# Fitting a three-helix minibinder to a superoxide dismutase

The target is superoxide dismutase from Aspergillus, possibly one domain of it.

Target sequence: MLFKSTFLATATALCLSATATAQGASTNAPVVTDNDDVLYYAQLQPKDNTTVRGSVTIFPKPDSVGVLVSAQFWGIPDNDQQLVYHIHQKPVPQDGNCYSTGAHLDPYGRGDATPCDINAPQTCQVGDLSGKHGPIWAPDNEVFSTTYTDWFLSNVEGEPAFFGNLSLVVHAADNSRLACGNFVQLNLALKACLNLESTLC

Starting binder sequence: MTPEEQIKEFILILEKKNEDESKETLEEVNKELVSVLKQTYDAIFDAEDNVDELSEQIEIDIVMMHLARRAIAKLQQ

This is the structural model for those sequences.
């Protein structure tokens, strides 16, 4: 009599536990190999309630594989906390509200239940730039400046990992949104390189 | 000079540096461009009447940073 009730409860709990663990599965982000020769830039809009300023520039690579990212941030609060930054799935609206930018760019359904593993960036949210490449840290009121390759961002409109009509958002350690700005395409490099034979083009 | 002419001139300067200069020199150029970008960005906050001119300068500075980083990458090959 006692063991029959225990077996039924145990079997039900194990089935529920198995289905719960299956919810964590996601698809790896593919390496992007068909990026265009286009330049994007996002500048954080001025905000009265923070000193944080900065920009992210996303450069094309000559081989079209991934992108080169250059990030600069300054005005970082001197409170011994790191800041993080992401690409969000919606642009900043005209009123500048960073909370209207939705969630992180996450076309492959990774979610945010666990931290990004920097050693397995293909398993992170595509938009999780600080998770894949490191947080903002500038303890001496210096400019934080970093450059890295991201293999998973697309600058081709219509692609799942396209960021070009989306937003950059900087977060405090408590996940509050300090500052944000929209990506815009820059055409000046393409124009300057027209009819110019240079390996830098 | 137009923005395009400024960028073309900068390309020619970088190509000469790539032939004659070290990676360390090009990295110093890039650090200076980041500093200028920050100064220009901060000036937009302070100088409400010059936003269009300062925004154009930001675009020029970003493209110059791009080209300097490409020149550095070439030296690492």
């Amino acid at each position: 009599m006692l063991f029959k009730s225990t077996f039924l409860a145990t079997a039900t709990a194990l089935c529920l536990s198995a289905t719960a663990t299956a919810q964590g599965a996601s698809t790896n982000a593919p390496v992007v190999t068909d990026n265009d020769d286009v330049l994007y830039y996002a500048q954080l809009q001025p905000k009265d309630n923070t000193t944080v300023r900065g920009s992210v520039t996303i450069f094309p690579k000559p081989d079209s594989v991934g992108v080169l990212v250059s990030a600069q941030f300054w005005g970082i609060p001197d409170n011994d906390q790191q800041l993080v930054y992401h690409i969000h799935q919606k642009p900043v609206p005209q009123d500048g509200n960073c909370y209207s930018t939705g969630a992180h760019l996450d076309p492959y359904g990774r979610g945010d239940a666990t931290p990004c593993d920097i050693n397995a960036p293909q398993t992170c949210q595509v938009g999780d730039l600080s998770g894949k490449h490191g947080p903002i840290w500038a303890p001496d009121n210096e400019v934080f400046s970093t450059t890295y390759t991201d293999w998973f961002l697309s600058n081709v409109e219509g692609e799942p990992a396209f960021f070009g009509n989306l937003s950059l958002v900087v977060h405090a350690a408590d996940n509050s949104r300090l500052a944000c700005g929209n990506f815009v395409q820059l055409n000046l490099a393409l124009k300057a390189c027209l009819n110019l034979e240079s390996t830098l083009c | 000079m137009t923005p395009e002419e400024q960028i073309k001139e900068f390309i020619l300067i970088l190509e000469k540096k790539n032939e004659d200069e070290s990676k360390e020199t090009l990295e110093e150029v890039n650090k200076e461009l980041v500093s200028v970008l920050k100064q220009t960005y901060d000036a937009i906050f302070d100088a409400e009447d010059n936003v269009d001119e300062l925004s154009e300068q930001i675009e020029i500075d970003i493209v110059m940073m791009h080209l300097a980083r490409r020149a550095i990458a070439k030296l690492q090959q």

Every structure, contact and outcome described here is computed by a model; none has been measured in an experiment.

## Helix 3 over the target's strands

Problem: Arg69, on the binder's third helix, hydrogen-bonds to the target's Ser70 and Thr147 and also rests against Ser70. The first round makes one swap, R69Q. Does the variant bind the target more tightly than the reference, here the starting design?

Solution: Yes, more tightly, by prediction, so R69Q joins the reference. Gln69 keeps the hydrogen bond to Ser70 but not the one to Thr147. Probably a shorter, uncharged polar side chain is enough beside this serine, and the positive charge isn't needed.

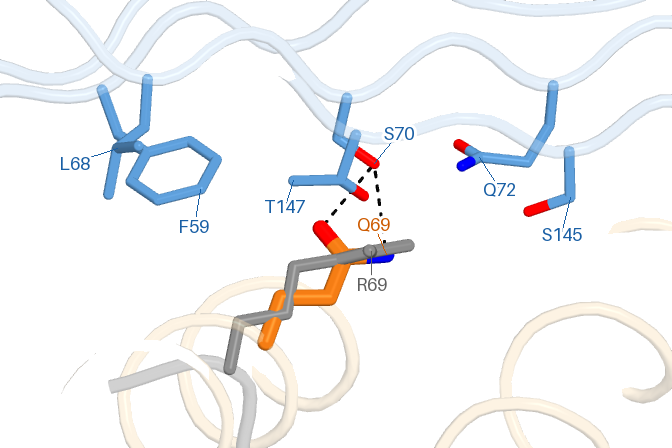
R69Q in close-up, with the old side chain gray, the new one orange and target residues including Phe59, Ser70 and Thr147 blue. In every panel, a dashed line is a polar contact in that particular model; the text goes by what most predictions agree on, which may be fewer bonds.

Problem: Ile62, also on helix 3, lies against the target's Tyr41, Thr57 and Leu186. The swap is I62A. Could you say whether the binder is expected to attach better than before?

Solution: No, it is predicted to attach far less well, and the reference stands. The model no longer places the binder with confidence, so no new contacts can be read. The likely reason is size: alanine is too small to cover what isoleucine covers among these three residues.

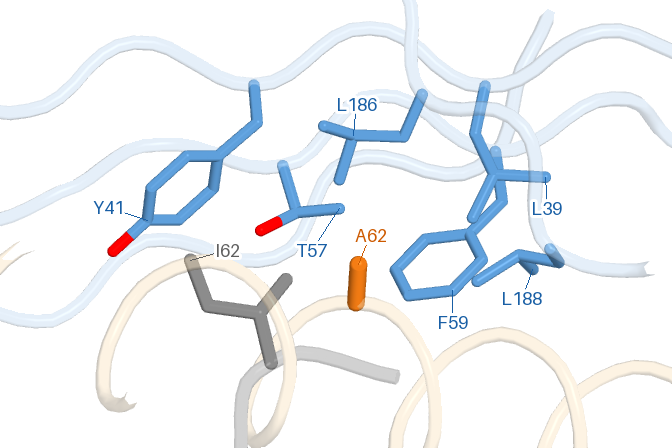
I62A in close-up, with the target's Tyr41, Thr57 and Leu186 among the residues drawn.

## Helix 2 beside Ser55 and Gln72

Problem: Leu37, on the second helix, makes only slight contact with the target's Ser55 and Gln72. The swap is L37I. What verdict does it get for binding?

Solution: Neutral; predicted binding is flat, and the reference stays as it is. Ile37 holds no lasting contact with the target. Nearby, Gln69 picks up a hydrogen bond to Thr147 while Ile62 loses Leu186. The two side chains are equally large and equally greasy, which may be why little changes.

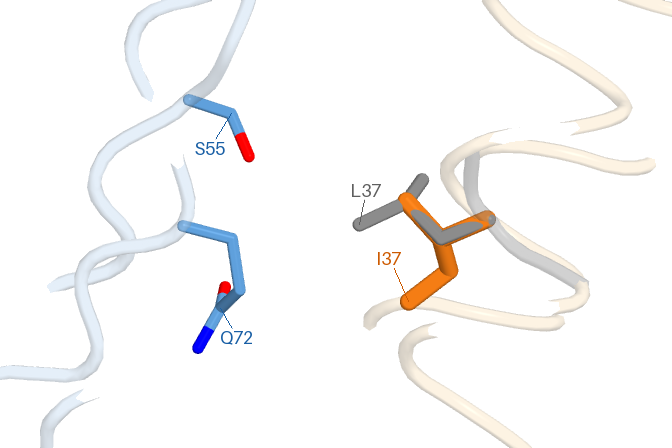
L37I in close-up, with the target's Ser55 and Gln72.

## Helices 1 and 3 along the target's C-terminal stretch

Problem: This round makes four swaps at once, K8Q/E15D/H66F/L67F. On helix 1, Lys8 touches the target's Ala192, and Glu15 touches and hydrogen-bonds to Ser198. On helix 3, His66 covers Leu39 and Phe59, while Leu67 only grazes Leu200. Good idea or bad idea for binding?

Solution: Good idea; predicted affinity rises, and all four swaps carry forward. Gln8 hydrogen-bonds to the backbone of Ala192 and reaches Leu196, and Asp15 keeps the bond to Ser198. Phe66 adds Ala189 to its contacts, and Phe67 now meets Ala189, Cys193 and Leu200. Arg70 also gains a salt bridge with Asp37. The two aromatic rings plausibly suit this greasy patch, but the swaps came together and none can be credited alone.

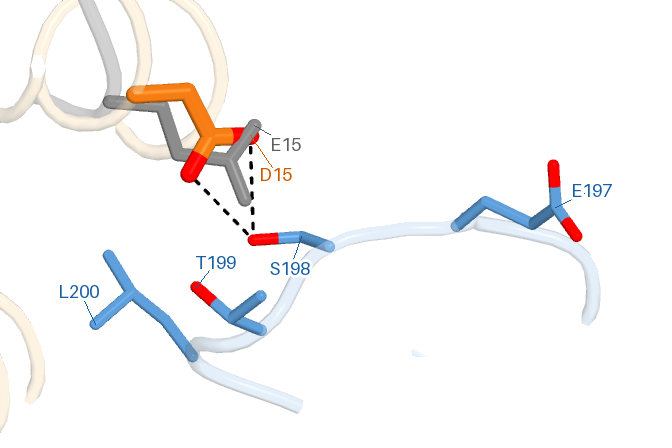
E15D, one of the four swaps, in close-up, with the target's Ser198 and its neighbours Glu197, Thr199 and Leu200.

## Helices 2 and 3 around Tyr41, Arg53 and Asp37

Problem: Two helix 3 residues change together in I58F/M65Q. Ile58 sits on the target's Tyr41, and Met65 on its Gln72. Is complex formation favoured or disfavoured?

Solution: Strongly disfavoured, the model predicts, and the reference is kept. The binder has no trustworthy placement, so the contacts can't say why. A bulkier ring and a more polar side chain arrive together, and this round can't tell which one does the harm.

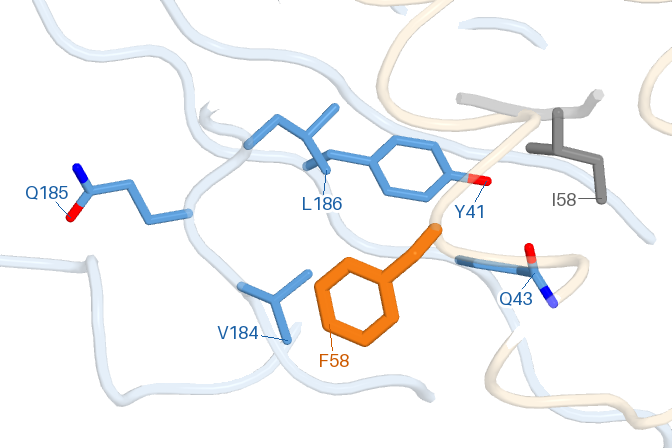
I58F in close-up, with the variant laid onto the earlier design's pose and the target's Tyr41, Gln43 and Leu186 among the residues drawn.

Problem: Four swaps arrive as Y41R/E59N/F67Y/R70D. On helix 2, the binder's Tyr41 covers the target's Gln43 and Trp74. On helix 3, Glu59 lies on Leu186 and Leu188, and Phe67 on Ala189, Cys193 and Leu200. Arg70 touches Leu200, hydrogen-bonds to its backbone and pairs with Asp37. Does this variant bind more tightly than the reference?

Solution: No, far less tightly, by prediction, and nothing is carried forward. Again the model finds no placement it trusts. One probable contributor is charge, since R70D trades Asp37's positive partner for a second negative group. How the loss divides among the four swaps is unknown.

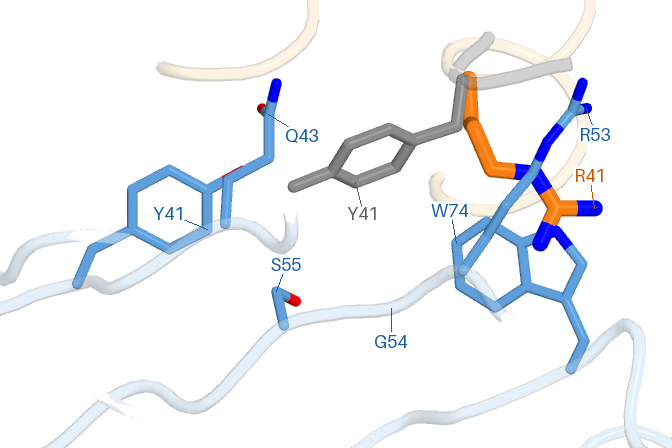
Y41R in close-up, with the variant laid onto the earlier design's pose and the target's Gln43, Arg53 and Trp74 among the residues drawn.

Problem: The pair is D46H/A73S. Asp46, on helix 2, forms a salt bridge with the target's Arg53; Ala73, on helix 3, just brushes Leu68. Is the binder expected to attach better afterwards?

Solution: No, it is predicted to attach less well, and the reference remains. Neither His46 nor Ser73 keeps a steady contact, and the salt bridge from the binder's Asp42 to Arg53 disappears too. Losing negative charge beside an arginine is a reasonable explanation, though A73S may also contribute.

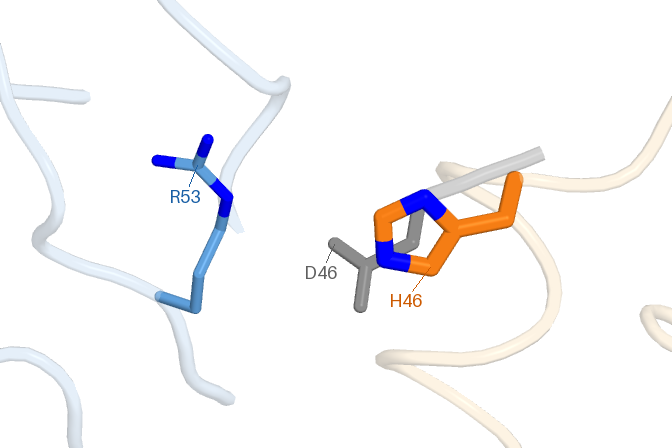
D46H in close-up, with the target's Arg53.

## The middle of helix 3

Problem: Ala68, on helix 3, has no steady contact with the target. The swap is A68I. What is the verdict for binding?

Solution: Favourable; binding is predicted to go up, and Ile68 enters the reference. Yet it touches the target no more than alanine did. Around it, Ile58 gains Gln43 and Val63 gains Leu186, while Met65 loses its firm hold on Gln72. Those mixed shifts don't explain the gain. A larger greasy side chain may help the binder's own packing, but that is a guess.

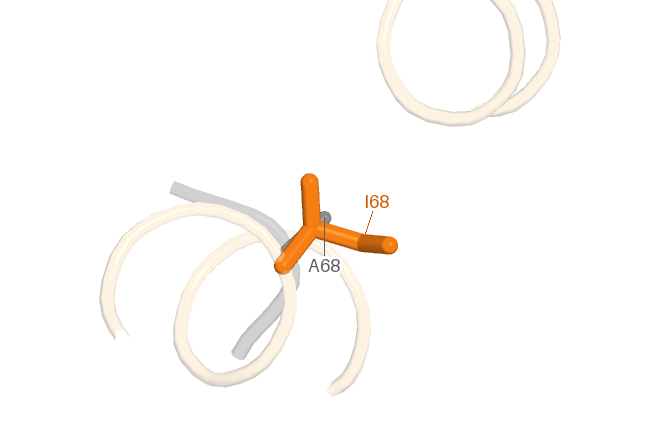
A68I in close-up, with no target residue close enough to be drawn.

Problem: I58F/M65Q returns, now on a reference that carries Ile68. Ile58 rests on the target's Gln43, and Met65 lightly touches Phe59, Ser70 and Gln72. Good idea or bad idea this time?

Solution: Bad idea; predicted binding drops sharply, and the reference is unchanged. Confidence in the placement is lost once more, so the new side chains show no readable contacts. Ile68 evidently doesn't make this pair acceptable to the model, and the cause stays open.

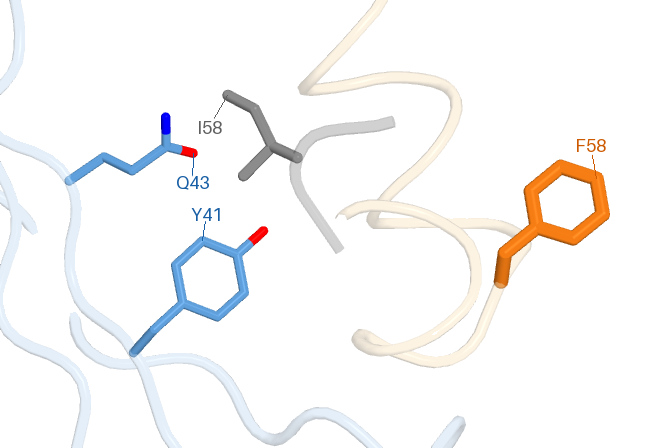
I58F in close-up, with the variant laid onto the earlier design's pose and the target's Tyr41 and Gln43.

Problem: Here M65Q comes with N18V instead. Asn18, in a loop, has no steady contact with the target; Met65 has the same light touches as before. Is formation of the complex favoured or disfavoured?

Solution: Disfavoured, according to the model, so neither swap is kept. Gln65 does well locally, lying on Phe59 and hydrogen-bonding to Ser70 and Gln72. But the whole binder shifts, and helix 1 gives up Pro3's contact with Leu188, Glu4's with Lys191 and Ile7's with Ala192. Those losses probably outweigh the new polar bonds. Which swap causes the shift is unclear.

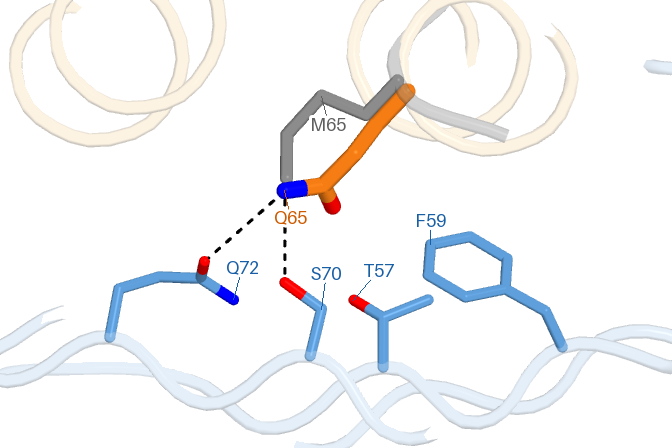
M65Q in close-up, with the target's Thr57, Phe59, Ser70 and Gln72.

Problem: Now I58F is tried by itself, with Ile58 still resting on the target's Gln43. Does the variant bind more tightly than the reference?

Solution: No, less tightly, the model predicts, and Ile58 stays. The placement does hold this time. Phe58 touches both Tyr41 and Gln43, and Met65 settles more firmly on Phe59, Ser70 and Gln72. More contact with a lower ranking is a puzzle that the contacts don't resolve.

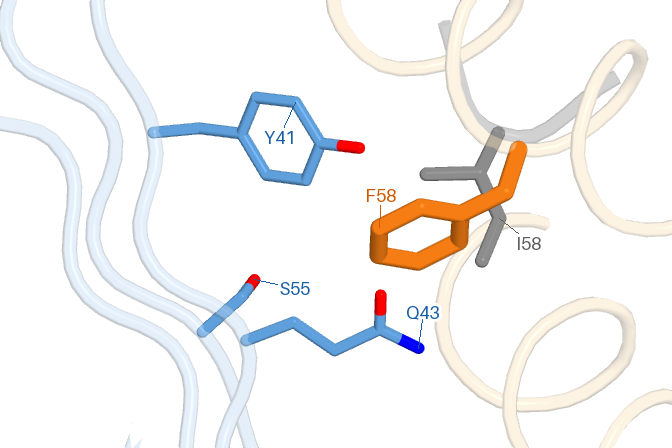
I58F in close-up, with the target's Tyr41, Gln43 and Ser55.

## Helix 2 and its neighbours facing the strands

Problem: Val34, on helix 2, lies against the target's Gln72. The swap is V34I. Is the binder expected to attach better than before?

Solution: No, about as before, by prediction, and valine is retained. Ile34 meets the same Gln72, and Ala71 gains a contact with Leu200. The swap adds a single carbon to a greasy side chain, a change apparently too small to matter here.

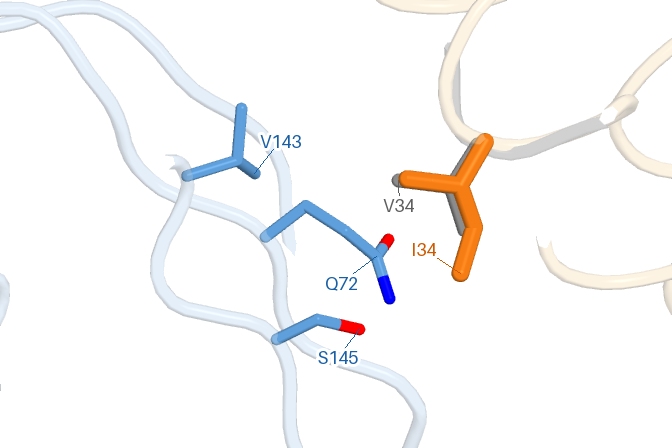
V34I in close-up, with the target's Gln72, Val143 and Ser145.

Problem: Two swaps already seen singly are joined as L37I/I58F. Leu37 barely reaches the target's Ser55 and Gln72; Ile58 sits on Gln43. What verdict does the pair get?

Solution: Favourable; predicted binding goes up, and both swaps carry forward. Ile37 still only grazes Ser55, while Phe58 lies on Tyr41 and Gln43. The binder's Tyr41 gains Pro46, though Ile62 loses the target's Tyr41. Phe58 alone ranked lower against this same reference, so its value seems to depend on residue 37. The contacts don't show how.

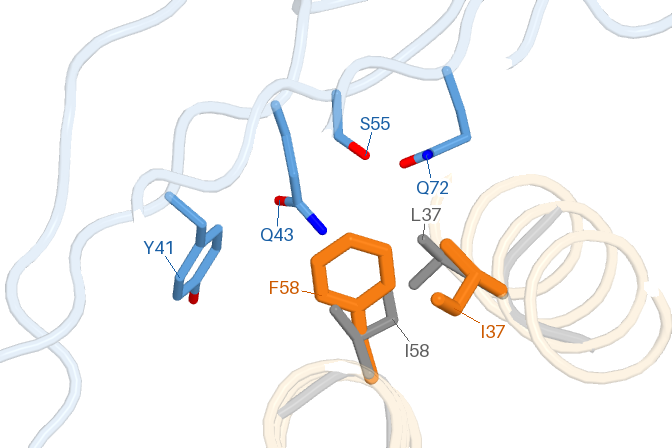
I58F and L37I in close-up, with the target's Tyr41, Gln43, Ser55 and Gln72.

Problem: M65Q comes back, this time with S22L. Ser22, on helix 2, has no steady contact with the target; Met65 lies on Phe59 and Ser70. Good idea or bad idea?

Solution: Good idea; affinity is predicted to rise, and both swaps are kept. Gln65 holds Phe59 but not Ser70, and Leu22 touches nothing on the target. Elsewhere Ile11 gains Leu200, Leu33 gains Gln72 and Val34 gains Val143, while Asp15 loses its bond to Ser198 and Asp42 its salt bridge with Arg53. Greasy contacts may be making up for lost polar ones, but the credit can't be split between the swaps.

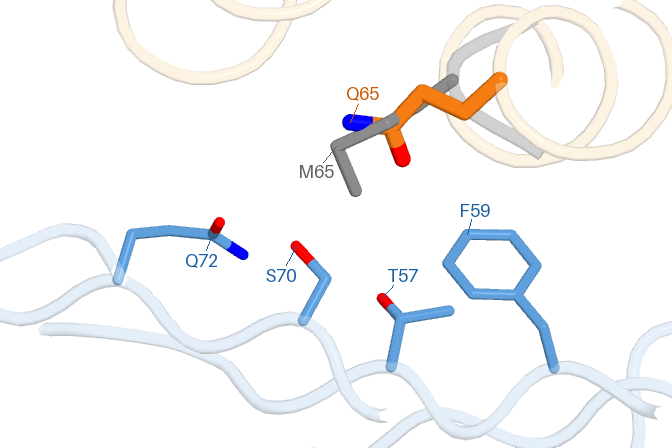
M65Q in close-up, with the target's Thr57, Phe59, Ser70 and Gln72.

Problem: Ile44, on helix 2, rests on the target's Pro46. The swap is I44V. Is complex formation favoured or disfavoured?

Solution: Neither; formation is predicted to be essentially unaffected, and isoleucine stays. Val44 still covers Pro46. The binder's Thr40 gains a hydrogen bond to Gln43, while Val34 loses Gln72. Valine is only one carbon smaller, which probably explains the small effect.

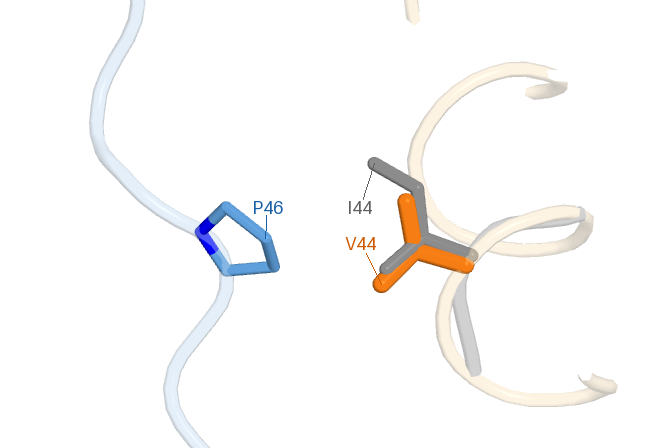
I44V in close-up, with the target's Pro46.

## The whole interface

The best design overall is the reference left by S22L/M65Q. It is predicted to bind far better than the starting design, and its modelled interface is confident.

Final binder sequence: MTPEEQIQEFILILDKKNEDELKETLEEVNKELVSVIKQTYDAIFDAEDNVDELSEQFEIDIVMQFFIQRAIAKLQQ

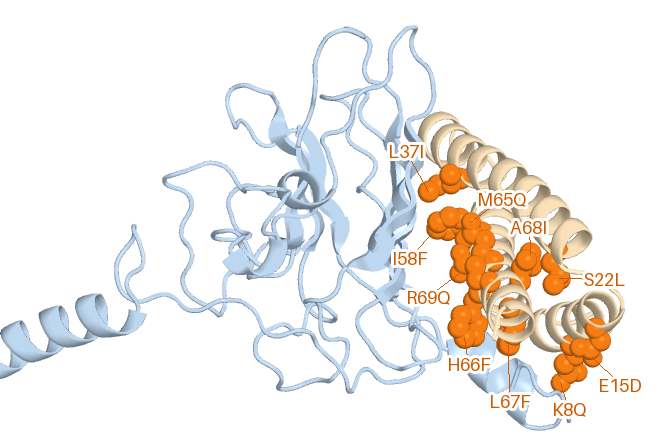
The whole final complex, with the target pale blue, the binder pale orange and the side chains that differ from the start shown as orange spheres.

Problem: What does this target want from a binder?

Solution: The predictions favor a greasy helix 1, with Ile7, Ile11 and Leu14 along the target's Leu188, Ala192, Leu196 and Leu200. On helix 3 they favor a full-sized greasy residue at 62, since alanine there is costly. Phenylalanine at 66 and 67 looks suited to Ala189 and its neighbours, though those two were only gained together, alongside other swaps. Glutamine serves well at 69.

Charge deserves care. Arg70 faces Asp37, and reversing it belongs to a round that fails badly. Asp46 is best left negative near Arg53, though the evidence comes from a paired swap. On helix 2, the binder's Tyr41 and Phe45 cover Pro46 and Arg53, while positions 34 and 44 tolerate small changes between valine and isoleucine.

Positions 58 and 65 teach caution. Phe58 ranks lower alone but higher with Ile37, and Gln65 ranks higher only in the round with Leu22, when Ile37 and Phe58 are already present. The predictions favor retesting such swaps as their surroundings change, and not judging a swap by its own contacts alone.